Reshaping an antibody interface with NrdH-redoxin

An aspartate in a short loop between two strands marks this site on NrdH-redoxin from an Actinomycetes bacterium, with helices presenting isoleucines and charged side chains nearby. All structures and outcomes here are computed predictions, and none is a laboratory measurement.

Target sequence: MTAVTYYGAEWCSDCRRSKKLMDTLGVAYLEQNVEESAELAAKAEAIAGRKNIPVIVFEDGVHLVEPSDADLYAELKIRGLAT

Starting antibody Fv: VH: QVQLVQSGAEVKKPGSSVKVSCKASGGTSKNYAIGWVRQAPGQGLEWVGSVVLLLGILNYARKFQGRVTITADKSSNIAYMELTSLRFEDTAVYYCARSDRNSGRKRSRLYPGLFQVWGQGTTVTVSS VL: QSALTQPPSASGSPGQSVTISCTGTYNDVGYFNYVSWYQQHAGKVPKLMIFEASKRSSGVPDRFSGSKSGNTASLTVSGLQAEDEADYYCSSYIPRKRENVFGGGTKLTVL

In silico complex, binder last:
Amino acid sequence: MTAVTYYGAEWCSDCRRSKKLMDTLGVAYLEQNVEESAELAAKAEAIAGRKNIPVIVFEDGVHLVEPSDADLYAELKIRGLAT
Amino acid sequence: QVQLVQSGAEVKKPGSSVKVSCKASGGTSKNYAIGWVRQAPGQGLEWVGSVVLLLGILNYARKFQGRVTITADKSSNIAYMELTSLRFEDTAVYYCARSDRNSGRKRSRLYPGLFQVWGQGTTVTVSS
Amino acid sequence: QSALTQPPSASGSPGQSVTISCTGTYNDVGYFNYVSWYQQHAGKVPKLMIFEASKRSSGVPDRFSGSKSGNTASLTVSGLQAEDEADYYCSSYIPRKRENVFGGGTKLTVL
């Protein structure tokens, strides 16, 4: 099981940036493409409280919406998911 | 705007259990966390545990593992904390506290340790 | 036993500044990203003052400021007023442990 769930879409530049950061760092994540399913889009919205993406969710229930690369990296680092 | 209202004071005997409720009102978000924090007389704040309501994720302080159960009813916005095998040292005011996501438009996060709104507290007295 | 160490008391005269420290028992700087400060007047419920080490909660005067360096977070109260007399608690969420911890608290006295 991966420690990170990512809700995003390929049209979304913030989503692509966060995905690229995680790929570059070698972080494993479950990709949930919100374009593929109305149910995935609704779930991301329920978690974030709004439609903005990406939504990145950790195992403890902490989530980030549209994080900067600095904030995402810091979160991955304090969780031991990145070095 | 968000308010947390807790159940009333309890007097319990050692070895029994107590269940404290915490009802959230006045907010519109469905994804928030409820934490439980206690304060013994003349003492500091002590975290007991939390629940992330939408995802149902539970975290308990190790000190209380095995004696505490935190539950939530998403439809009614009520969270509960049940503490079993009560001891005299469990005498305290028990607070529920709510974490919502930060209000920034572009950058936000929810974490269950940010206690933005507090309930009035429930006094639990363990006495023989 | 608290994992966050605060001085048990602090004091200052009106108009002065007071700084309250909060030091983690671990040298993992990462977990202080989730540091918060709470004010509690006698007989009242706690109130969130500072979150993410340095951000003020809504309605908190700018004379309250927070910072961190290494494994120590600091709350500074400038322009001290009588109403600032209260207990102050730091707290931190520690993601690797999935725990919240509170400091032991600091009683701030305005002289």

Numbering is sequential along each chain. At the start, heavy Ile57, light Tyr93 and light Arg98 surround that aspartate, target Asp60. Heavy CDR3 pairs backbone to backbone with target His63 and Val65, while heavy Leu54 and Leu55 cover target Ile47. Each mutant is made from the current lead and compared with it.

Heavy Arg105Lys/Gly113Phe is predicted to improve binding and becomes the current lead. The lysine keeps arginine's backbone hydrogen bond to target Arg50. Phenylalanine brushes target Val62, where glycine had no lasting contact. Heavy Pro112 also settles against Val62, and heavy Asn59 gains a hydrogen bond to the target Asp60 backbone. Better coverage of this nonpolar spot may help, though neither replacement is tested alone.

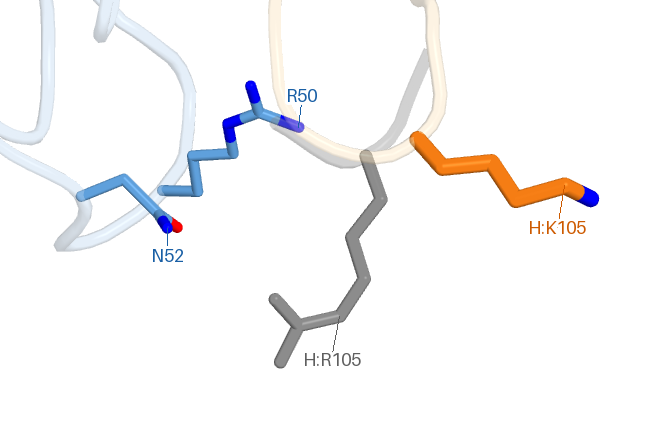
Heavy Arg105Lys near target Arg50 and Asn52, with the old side chain gray, the new one orange and target residues blue. Only one of the repeated predictions is pictured each time, with dashes for its possible hydrogen bonds; the text follows the consensus of the predictions, so the two can differ.

Heavy Lys106Trp/Arg107Tyr/Ser108Trp leaves predicted binding about the same, so the current lead stays. These positions give up hydrogen bonds to target Arg50, Glu66 and Val65, respectively. Heavy Trp108 rests against Val65 instead, and its broad ring may offset the lost bonds.

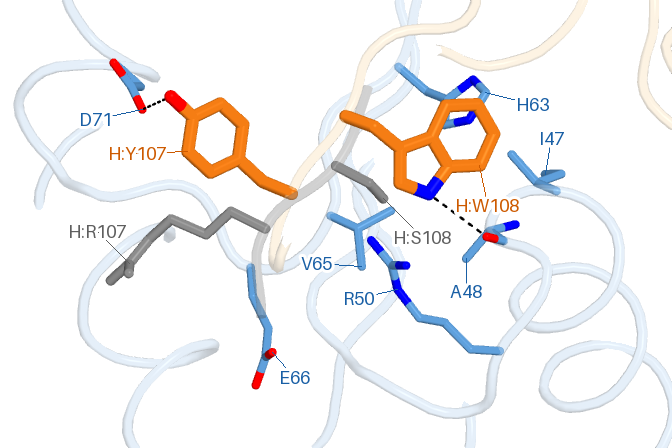
Heavy Ser108Trp and Arg107Tyr near target Arg50, Val65 and Glu66.

The calculation shows no real preference for heavy Ile57Val/Leu110Gln, which is set aside. The smaller valine stays against target Asp60, exchanging Glu59 for Gly61. Glutamine still lies against target His63, although the backbone bond there is lost.

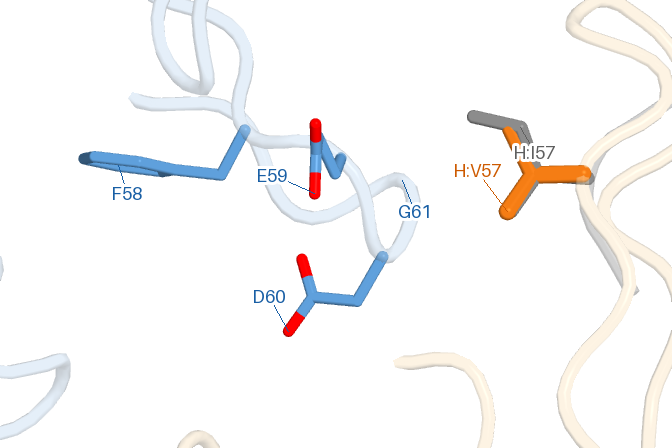
Heavy Ile57Val beside target Glu59, Asp60 and Gly61.

Light Tyr93Phe/Arg98Phe is expected to reduce affinity sharply and is dropped. The tyrosine had hydrogen-bonded to target Asp60, while the arginine lay against it and bonded to the Glu59 backbone. Phenylalanine offers neither a side-chain donor nor a positive charge to this acidic loop. That is a plausible cause, but the mutant cannot be placed reliably, so its contacts are unknown.

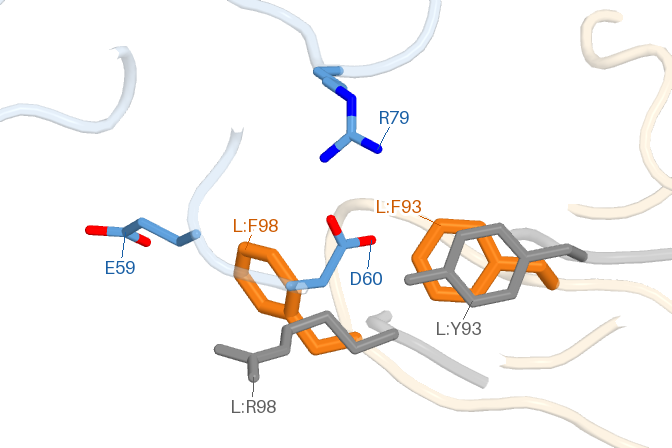
Light Arg98Phe and Tyr93Phe near target Glu59, Asp60 and Arg79.

Heavy Ile57Met with light Tyr34Phe is disfavored by the calculation. Methionine preserves the contacts with target Glu59 and Asp60. Phenylalanine still meets target Ile78 but lacks the hydroxyl that bonded to Glu75 and Arg79, making it the likelier culprit. Heavy Leu110 also loses target His63, and heavy Arg109 its salt bridge to target Asp71.

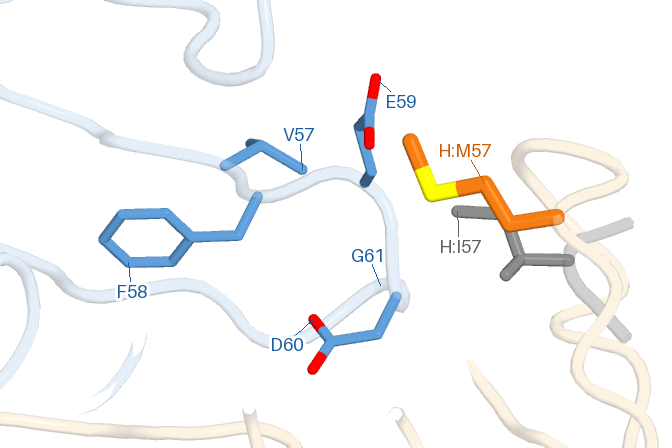
Heavy Ile57Met beside target Glu59 and Asp60.

Heavy Arg101Pro with light Asn33His is expected to enhance affinity, and both replacements are carried forward. Proline gives up arginine's hydrogen bond to the target Ala48 backbone but remains against His63. The histidine grazes target Ala74, where asparagine had no stable contact. These contacts hardly explain the gain. Proline may stiffen the loop, or removing a positive charge near target Arg50 may help.

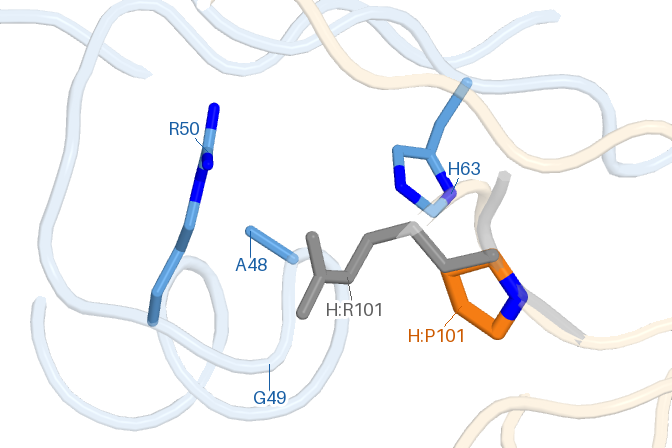
Heavy Arg101Pro near target Ala48, Arg50 and His63.

Heavy Asn31Asp/Pro112Gln is predicted to impair binding. Asparagine lay against target Ile47 and hydrogen-bonded to its backbone, whereas aspartate, which cannot donate such a bond, only skims Ala46. Glutamine keeps target Val62 and bonds to the Asp60 backbone, but loses proline's contact with Gly61. Either replacement could be responsible, and neither is kept.

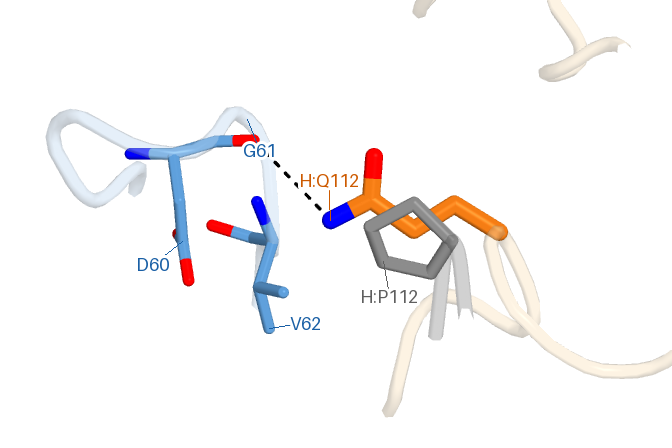
Heavy Pro112Gln beside target Asp60, Gly61 and Val62.

Predicted affinity hardly moves with heavy Ser108Lys and light Ile94Ala, and the current lead stands. Lysine loses serine's hydrogen bond to target Arg50 but retains the pairing with Val65, which uses only backbone atoms. Light position 94 has no persistent target contact in either form.

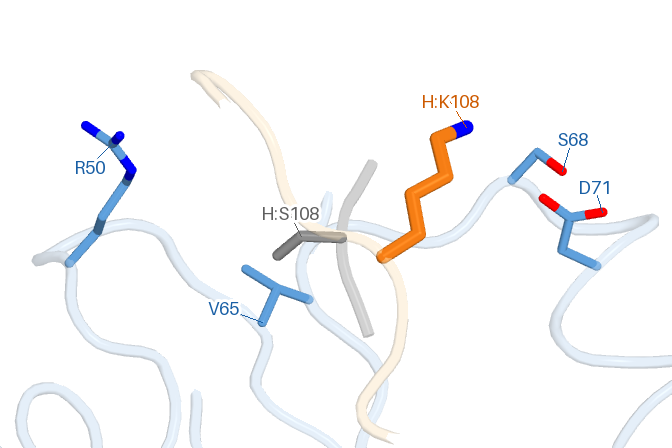
Heavy Ser108Lys near target Arg50, Val65 and Asp71.

Heavy Leu110Gln/Tyr111Ser with light Ile94Ala is favored by the calculation and becomes the current lead. This time glutamine retains both the backbone bond and the packing at target His63. Serine largely withdraws from target Val62, which tyrosine had covered, and the alanine remains out of contact. Nearby, heavy Arg107 gains a backbone hydrogen bond to target Arg50, and heavy Ser108 meets target Pro67, suggesting that the loop reseats. Only the tyrosine replacement is new, but the others had different partners before, so it cannot take sole credit.

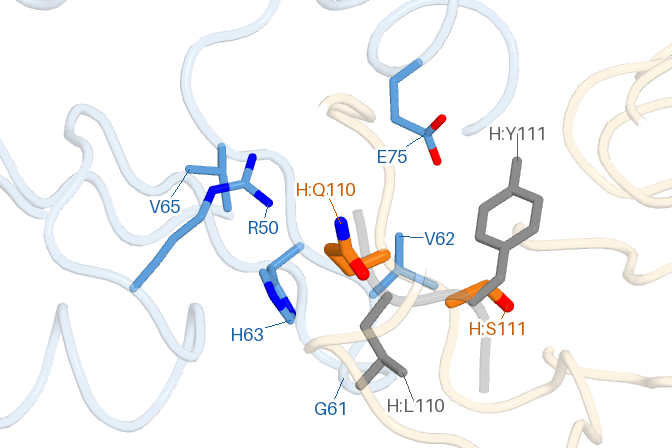
Heavy Leu110Gln and Tyr111Ser near target Val62 and His63.

A large loss of affinity is predicted for heavy Arg109His/Pro112Thr with light Arg98Tyr. Histidine stays against target Leu64 but, being shorter and mostly neutral, loses the salt bridge to Glu75. Threonine leaves target Gly61 and Val62 and only brushes Asp60. Tyrosine keeps target Asp60 and bonds to Glu59, yet removes another positive charge from an acidic surface, which may compound the damage.

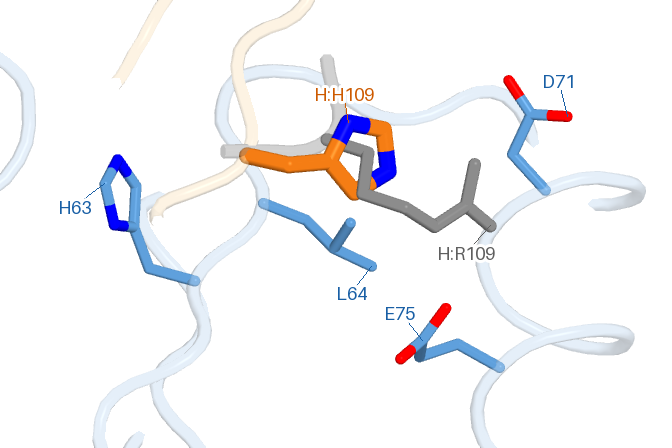
Heavy Arg109His near target Leu64, Asp71 and Glu75.

Heavy Asn31Met/Ser108Val with light Arg96Ser is neutral in the calculation and is not adopted. Methionine trades the hydrogen bond to target Ile47 for packing that extends to His63. Valine keeps target Val65 and Pro67 but cannot bond to Asp71. The new serine loses arginine's bonds to the target Lys77 and Ile78 backbones and its contact with Arg79. Those interactions may be dispensable, or methionine may compensate.

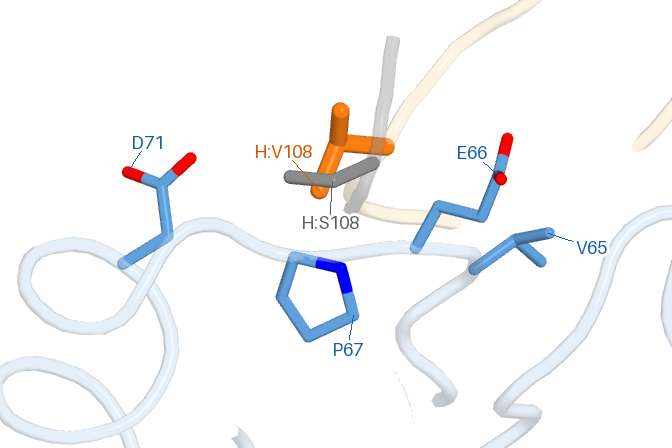
Heavy Ser108Val near target Val65, Pro67 and Asp71.

Heavy Ile57Leu/Pro101Asp with light Tyr31Asn is expected to reduce affinity. Leucine holds target Asp60 but loses Glu59, and heavy Asn59 loses its bond to the Asp60 backbone. Aspartate, like proline, makes only glancing contact around target Ala48. The small, polar asparagine abandons target Ile78, which the tyrosine ring had covered, so lost packing may contribute.

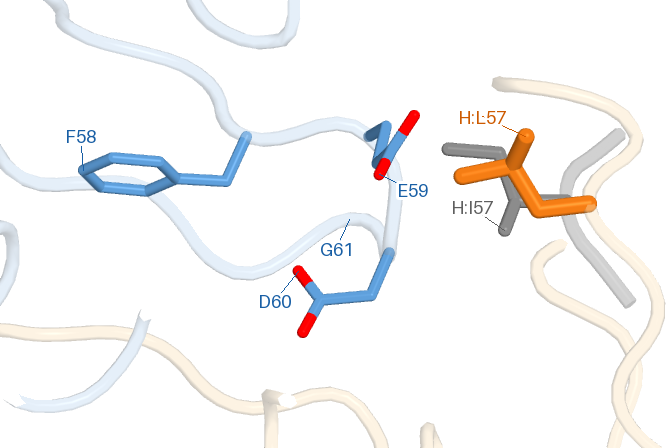
Heavy Ile57Leu beside target Glu59 and Asp60.

With heavy Leu53Met/Ser108Lys, predicted binding is essentially unchanged, and the current lead remains. Position 53 has no sustained target contact before or after. Lysine again preserves the pairing with target Val65, exchanging contacts with Pro67 and Asp71 for a bond to the Glu66 backbone.

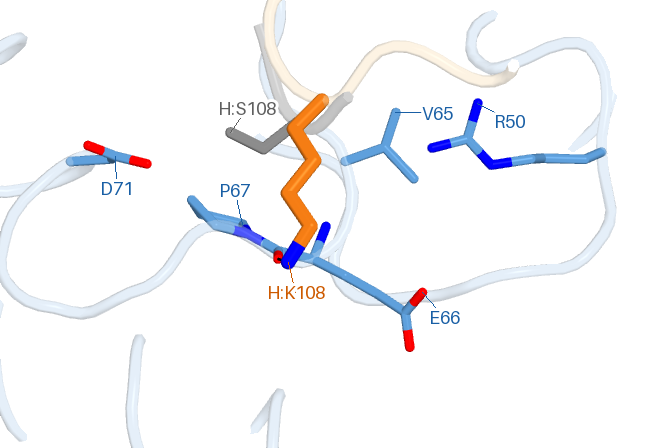
Heavy Ser108Lys near target Val65, Glu66, Pro67 and Asp71.

The calculation strongly disfavors heavy Ile57Gly/Ser108Thr/Pro112Ile. Glycine has no side chain to lay against target Glu59 and Asp60. Isoleucine keeps target Val62 but shifts from Gly61 to Asp60, while heavy Phe113 and light Tyr34 both lose Val62. Threonine retains only the pairing with target Val65. Since position 108 accepts quite different residues, the other replacements are the stronger suspects.

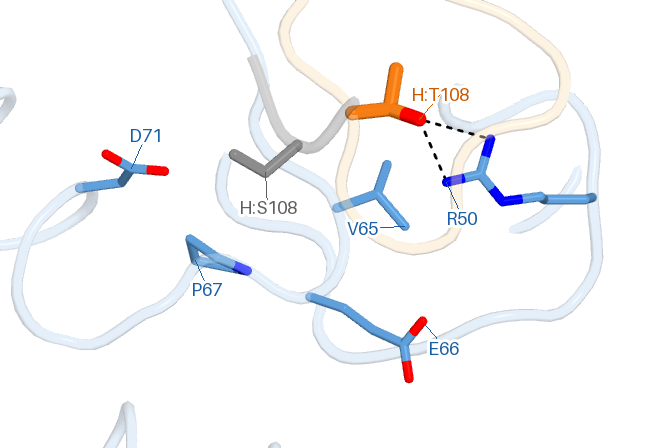
Heavy Ser108Thr near target Val65, Pro67 and Asp71.

Heavy Asn102Lys/Lys106Arg with light Pro95Ser is predicted to impair binding. Position 102 shifts its faint contact from target Ala48 and Gly49 to Arg50. Heavy Arg106 forms salt bridges with target Asp14 and Glu66, where lysine only grazed Arg50. However, heavy Arg107 now approaches the like-charged target Arg17, and the serine keeps target Arg79 but loses proline's contact with Ile78. These costs may outweigh the new salt bridges.

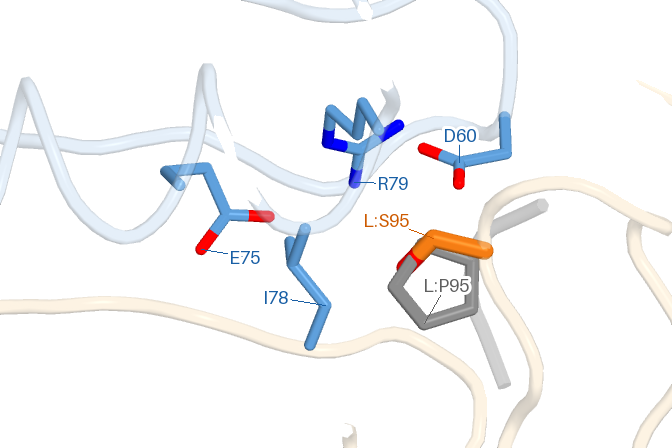
Light Pro95Ser near target Ile78 and Arg79.

The best design overall carries heavy Arg101Pro/Arg105Lys/Leu110Gln/Tyr111Ser/Gly113Phe and light Asn33His/Ile94Ala. It is predicted to bind far better than the starting antibody, with a confidently modelled interface.

Final sequence: VH: QVQLVQSGAEVKKPGSSVKVSCKASGGTSKNYAIGWVRQAPGQGLEWVGSVVLLLGILNYARKFQGRVTITADKSSNIAYMELTSLRFEDTAVYYCARSDPNSGKKRSRQSPFLFQVWGQGTTVTVSS VL: QSALTQPPSASGSPGQSVTISCTGTYNDVGYFHYVSWYQQHAGKVPKLMIFEASKRSSGVPDRFSGSKSGNTASLTVSGLQAEDEADYYCSSYAPRKRENVFGGGTKLTVL

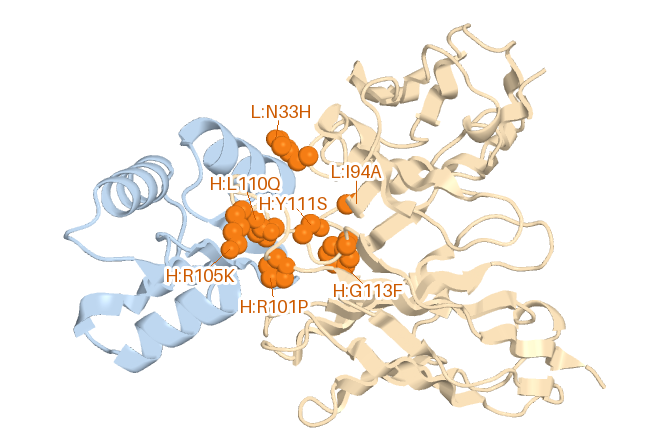
The final complex, with the target pale blue, the antibody pale orange and side chains that differ from the start as orange spheres.

The predictions favor hydrogen-bond donors and positive charge facing this target's acidic residues: light Tyr93 and Arg98 at target Asp60, and heavy Arg109 and light Tyr34 at target Glu75. They also favor nonpolar cover, with heavy Pro112 and Phe113 at target Val62, light Tyr31 and Pro95 at target Ile78, and heavy Leu54 and Leu55, never varied, at target Ile47. Heavy position 57 appears to suit isoleucine or valine. Heavy positions 108 and 110 supply backbone pairing with target Val65 and His63 and allow more freedom of side chain.

Because the replacements come in groups, the cautions are inferences. The predictions argue against swapping light Arg98 for an aromatic, replacing heavy Pro112, stripping the tyrosine hydroxyls that face the acids, or giving up packing against target Ile78 and the Asp60 loop.